# Minibinder design against ribosome association toxin RatA

Target, RatA from Gammaproteobacteria: MSSINRSALVPYAAEQMYDLVNDIEAYPEFLPWCTAATVLARDPHAIRATLCLAKGALQQSFTTRNTLQAGRRIDMRLEAGPFQYLNGTWLFHPIGTQGCEVSLHLHFELAKGILGLAFGQVFKQLANSLVDAFCRRAEERYGTRRQC

Starting binder: ESEIEKLAEAIKNGKISKEDALKKMESFLEAFENAKDESYEDREDMAFELFLLFFVYMQYFGQ

All structures here are computed, and every statement about binding rests on a prediction for the modelled interface, with nothing measured.

## Helix 3 and the target's strands

The first mutant is F55A, in helix 3 of the binder, where the phenylalanine rests against the target's Q60, L78 and F83. Predicted binding is unchanged, so the starting design remains the baseline. Alanine keeps Q60 and F83 and exchanges L78 for P82, while binder L52 picks up the target's K55 and Q60. The large ring appears dispensable here.

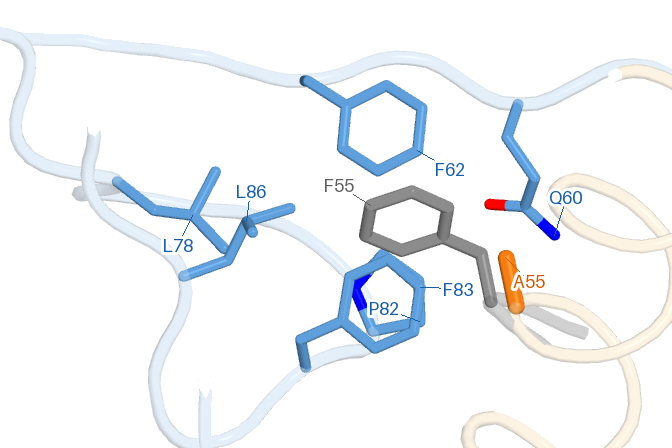
F55A near the target's Q60, L78, P82 and F83, with the old side chain in gray, the new one in orange and target residues in blue. The close-ups each come from a single predicted structure, whose polar contacts are dashed; the text follows the consensus of the predictions, so the two can differ.

F48I+F51Y alters two more aromatics on this helix. F48 lies against the target's W33 and L126, and F51 against its L86, F123 and L126. The pair reduces predicted binding. I48 keeps both partners and adds the target's L53 and K55, while Y51 gains L53 and F83 but loses L86. A hydroxyl may be costly in such nonpolar surroundings, though this mutant cannot separate the two replacements.

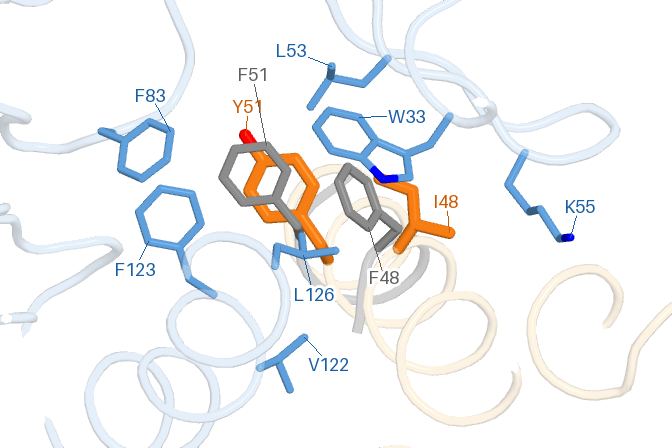
F48I+F51Y among target residues including W33, L53, F83, F123 and L126.

In R43Y+E49R, the original R43 only grazes the target's Q125, and E49 lies along its K55 and L58. Predicted binding stays about level. Y43 settles against Q125, and R49 extends to W33 but brings a positive charge close to K55. Binder D45 forms a salt bridge with that lysine, which may offset the repulsion.

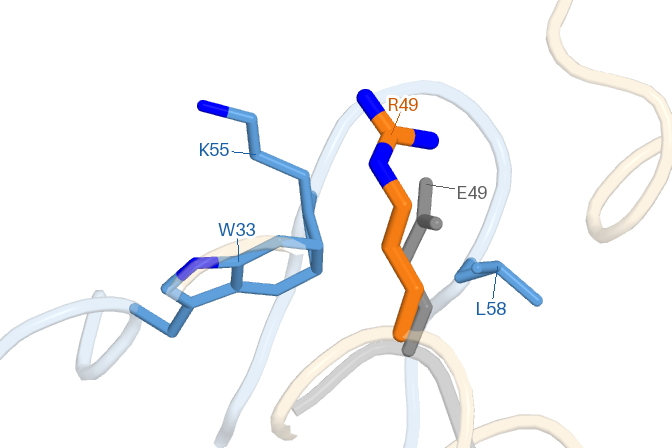
E49R beside the target's W33, K55 and L58.

## Helix 2 and the target's 114–125 stretch

A31K replaces a helix 2 alanine that has no lasting contact with the target. It leaves predicted binding unchanged. The lysine finds no partner either, and new contacts elsewhere, such as binder L22 with target L117, bring no net benefit. A position outside the interface can probably accept a charged side chain at little cost.

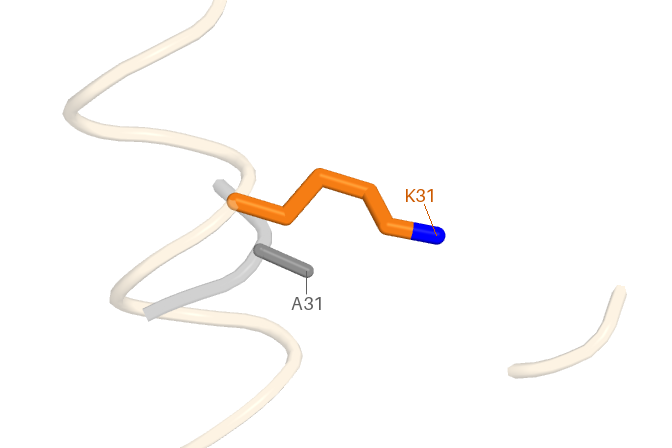
A31K, with no target residue near enough to be drawn.

L29E+F48N puts polar groups at two hydrophobic sites: L29 covers the target's A118 and F119, and F48 meets its W33 and L126. Predicted binding is reduced. E29 hydrogen-bonds to the backbone of A118 and F119 and touches L117, whereas N48 retains W33 but loses L126. The new hydrogen bonds probably fail to repay the cost of burying polar groups, though either replacement could be responsible.

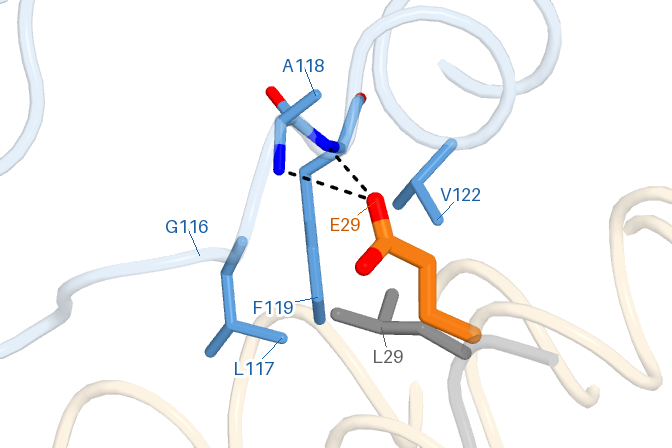
L29E next to the target's L117, A118, F119 and V122.

E33K reverses the charge of a binder residue that leans on the target's Q121. Predicted binding drops. The lysine holds no stable contact, and neighbouring F32 also comes away from Q121, although binder F54 and Y57 gain the target's L115. Glutamate may help seat this part of helix 2 against the target's helix.

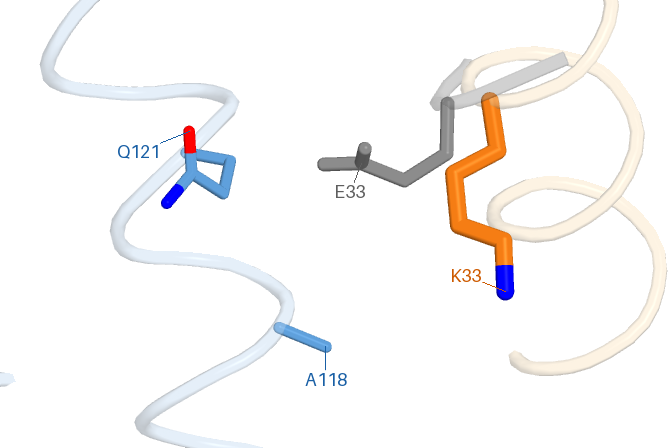
E33K with the target's A118 and Q121.

E26F+L50F introduces a ring at binder E26, which has no consistent target partner, and another at L50 in helix 3, which touches the target's V122. The result is reduced predicted binding. F26 reaches the target's I114 and L115, and F50 adds F119 to V122, while binder Y40 loses its hydrogen bond to S129. That bond also disappears in F55A without harm, so the contacts offer no clear explanation.

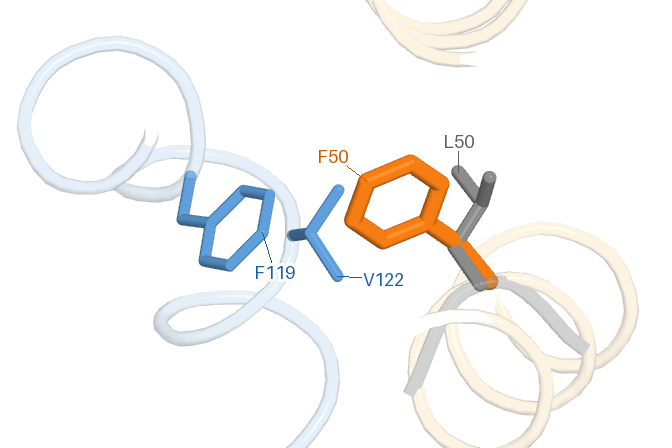
L50F against the target's F119 and V122.

## The hydrophobic pocket and its rim

F51K places a lysine where the binder's phenylalanine sits among the target's L86, F123 and L126. Predicted binding is sharply reduced. The mutant yields no reliable bound arrangement, so its contacts cannot be described. The likely cause is the heavy cost of stripping water from a charged amine and burying it among nonpolar side chains.

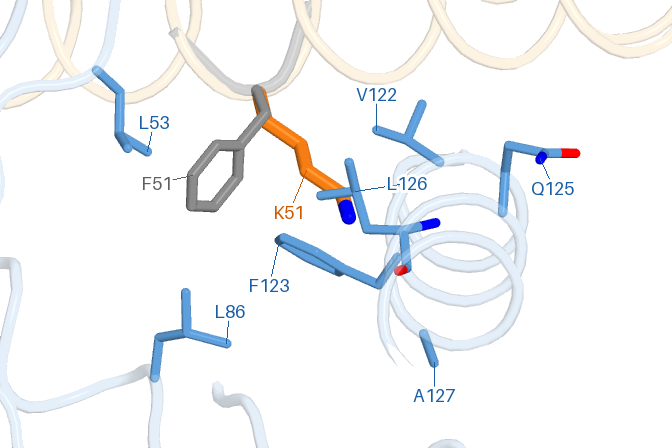
F51K laid onto the baseline's pose, near the target's L53, L86, F123 and L126.

E5R lies in binder helix 1, where the glutamate hydrogen-bonds to the backbone of target A57 and touches L58. There is no real change in predicted binding. Arginine keeps L58, gives up the hydrogen bond and approaches the like-charged K55, which again pairs with binder D45. This edge of the interface seems tolerant of either charge.

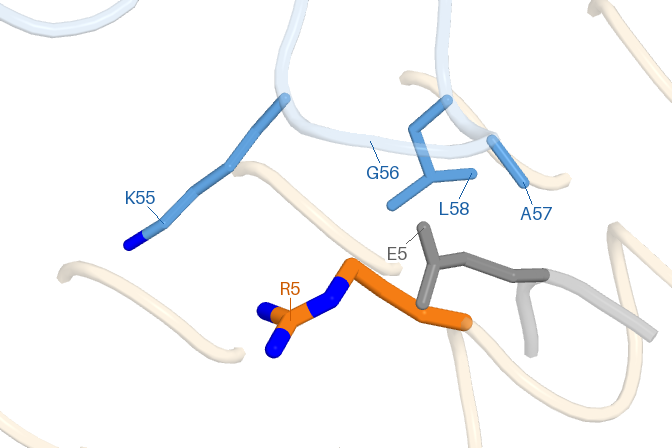
E5R alongside the target's K55, G56, A57 and L58.

F55P returns to the binder phenylalanine that contacts the target's Q60, L78 and F83. Predicted binding is improved, and this mutant becomes the baseline. Proline sits against Q60 and P82, and neighbouring binder F54 now reaches P82 too. Since alanine makes no difference, smaller size alone is an unlikely explanation. Proline's ring restricts the backbone and lacks an amide hydrogen, so it may reshape helix 3 to suit the target's loop.

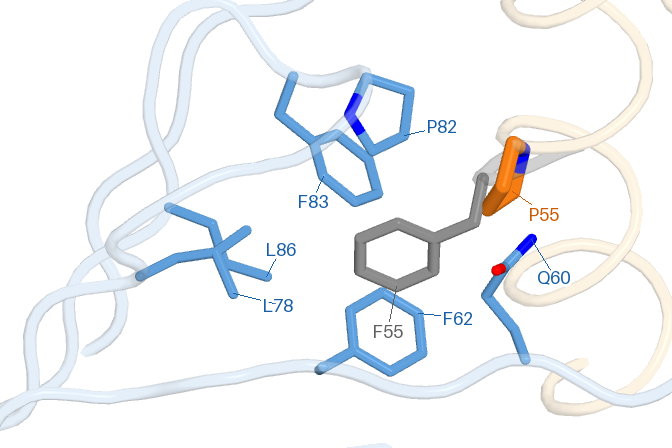
F55P near the target's Q60, F62, P82 and F83.

## The two ends of helix 3

On the new baseline, R43L+E44S changes early helix 3, where R43 contacts the target's Q125 and E44 its S129. Predicted binding holds steady. L43 keeps Q125, the short S44 hydrogen-bonds to Q125 and S129, and binder Y40 bonds to the backbone of N128 and S129. At this polar margin, new hydrogen bonds may simply replace equally good ones with water.

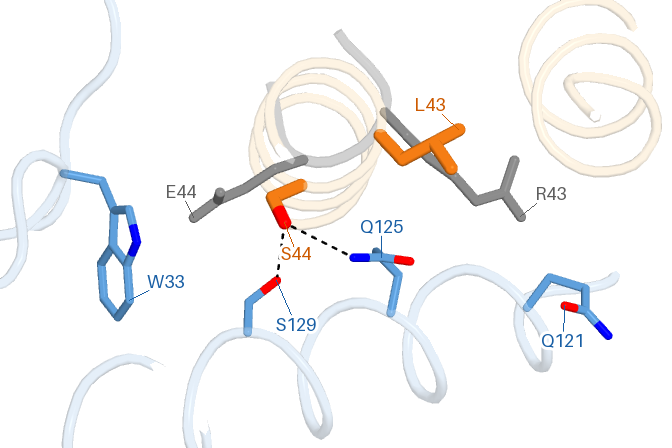
R43L+E44S with the target's W33, Q121, Q125 and S129.

G62L adds a side chain in the binder's tail beyond helix 3, where glycine makes no persistent target contact. This lowers predicted binding. Leucine also stays clear of the target, but contacts shift nearby: binder F54 loses P82, P55 gains F83, and L52 forms a backbone hydrogen bond to Q60. The effect is presumably indirect, perhaps because the helix end needs a backbone conformation that favors glycine.

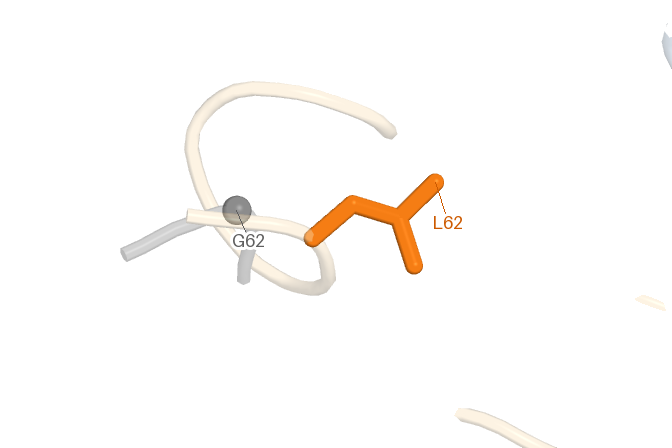
G62L, with no target residue within drawing range.

Q63N shortens the binder's terminal residue, which likewise has no regular target partner. Predicted binding is unaffected. Asparagine makes no stable contact either, as might be expected for an exchange of similar amides at a free chain end.

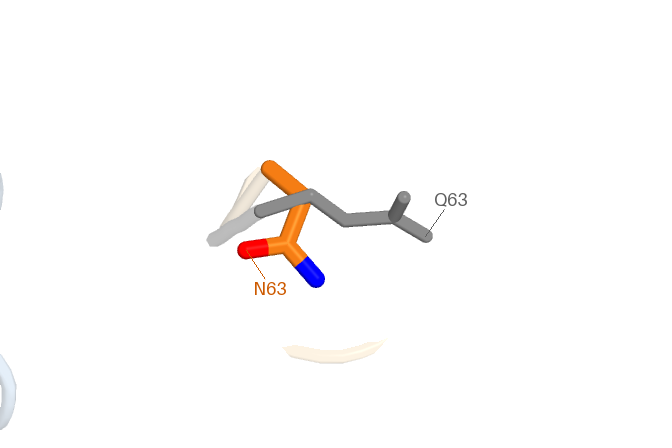
Q63N, shown without target residues because none lies close enough.

## The middle of helix 3 and its neighbours

E49Y+F51I replaces E49, which touches the target's K55 and L58, and F51, which in this baseline meets its F62, F83, L86, F123 and L126. Predicted binding falls. Y49 lies on K55 and G56, while I51 keeps F83 and L126 and gains V122 but loses F62, L86 and F123. Binder F54 also leaves P82 and F83. Isoleucine is plausibly too short to fill the pocket, although the tyrosine may contribute to the loss.

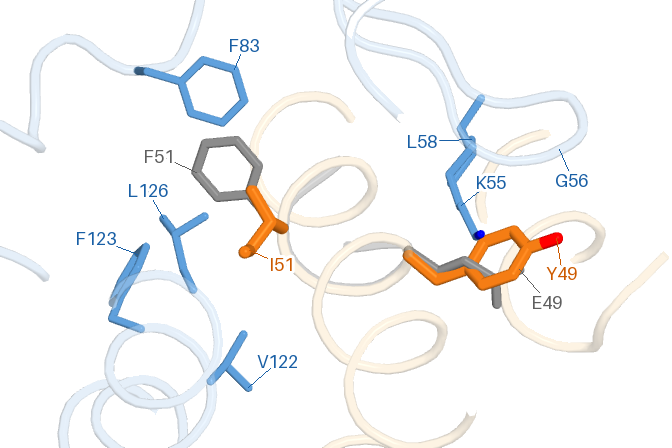
E49Y+F51I among the target's K55, G56, F83, V122 and L126.

E26K+F48I combines a charge reversal at E26, still without a firm target contact, with a smaller side chain at F48, which now touches the target's W33, K55 and L126. The pair improves predicted binding and is carried forward with P55 as the baseline. K26 reaches the target's G116, I48 keeps the phenylalanine's partners, and binder F51 gains L53.

Isoleucine may leave F51 room to settle, or lysine may steady helix 2 against the target's loop, but neither is tested alone. The result does suggest that tyrosine is the liability in F48I+F51Y, though the surrounding sequence differs.

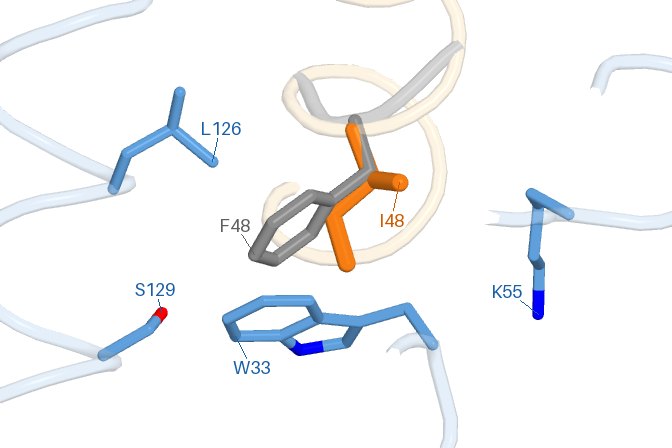
F48I beside the target's W33, K55, L126 and S129.

F51M substitutes a flexible hydrophobic chain for the ring now enclosed by the target's L53, F62, F83, L86, F123 and L126. Predicted binding is reduced. Methionine retains only L126, and binder L52 loses the target's F62. Hydrophobicity alone appears insufficient: the pocket probably needs the breadth and rigidity of a phenyl ring.

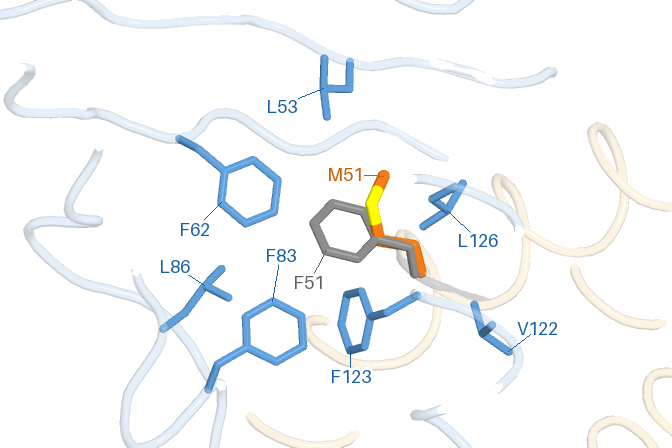
F51M within the target's L53, F62, F83, L86, F123 and L126.

F51M+F54L makes the same pocket replacement and also changes F54, which spans the target's P82, F83, L110, L117 and F119. Compared with the baseline, predicted binding is again reduced. M51 here reaches F83, L110, V122, F123 and L126, but still misses L53, F62 and L86. L54 keeps L110 and F119 and moves toward A111 and L115, away from P82 and F83. Leucine does not rescue the methionine, and its own effect remains unknown.

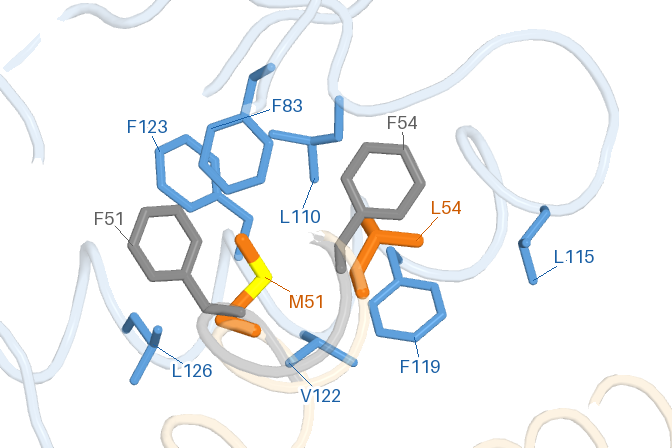
F51M+F54L near the target's F83, L110, L115, F119, F123 and L126.

A8Q+L50W enlarges A8 in helix 1, which just brushes the target's L58, and L50, which rests on its V122. Predicted binding declines. Q8 touches L58 and hydrogen-bonds to the backbone of A57. W50 adds F119, but binder F54 loses that residue, I48 loses the target's K55, and L52 loses its F62. The bulky indole may displace useful packing. That would fit E26F+L50F too, though neither mutant isolates position 50.

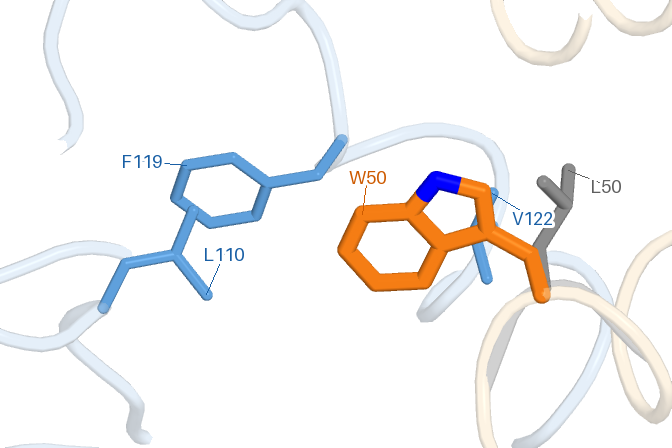
L50W next to the target's L110, F119 and V122.

## The whole interface

The best design carries E26K+F48I+F55P. Its predicted binding is greatly improved over the start, and its interface is modelled with confidence.

Final binder: ESEIEKLAEAIKNGKISKEDALKKMKSFLEAFENAKDESYEDREDMAIELFLLFPVYMQYFGQ

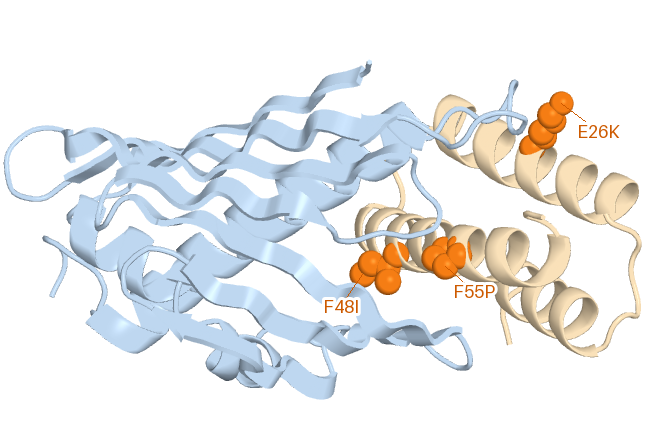
The whole final complex, with the target in pale blue, the binder in pale orange and side chains that differ from the start as orange spheres.

The predictions favor a nonpolar face on binder helix 3, centred on F51 in the pocket formed by the target's L53, F62, F83, L86, F123 and L126. Every mutant that replaces this phenylalanine fares worse, with methionine and lysine each doing so alone. Around it, the favored design has I48 against the target's W33 and L126, L50 on V122, L52 along the strands, and F54 between F83, L110 and F119. Proline is preferred at binder position 55, beside the target's Q60 and P82.

On helix 2, the predictions favor keeping L29 over the target's 117–119 loop segment and E33 at Q121, with K26 supported only in combination with I48. Binder positions 5, 31, 43, 44 and 63 tolerate the replacements tried, and glycine is preferred to leucine at 62. The changes to avoid are, above all, a charge at position 51, and also lysine at 33. On the weaker evidence of paired replacements, the predictions also disfavor polar side chains at 29 and 48 and large aromatics at 50, even when they bring new contacts.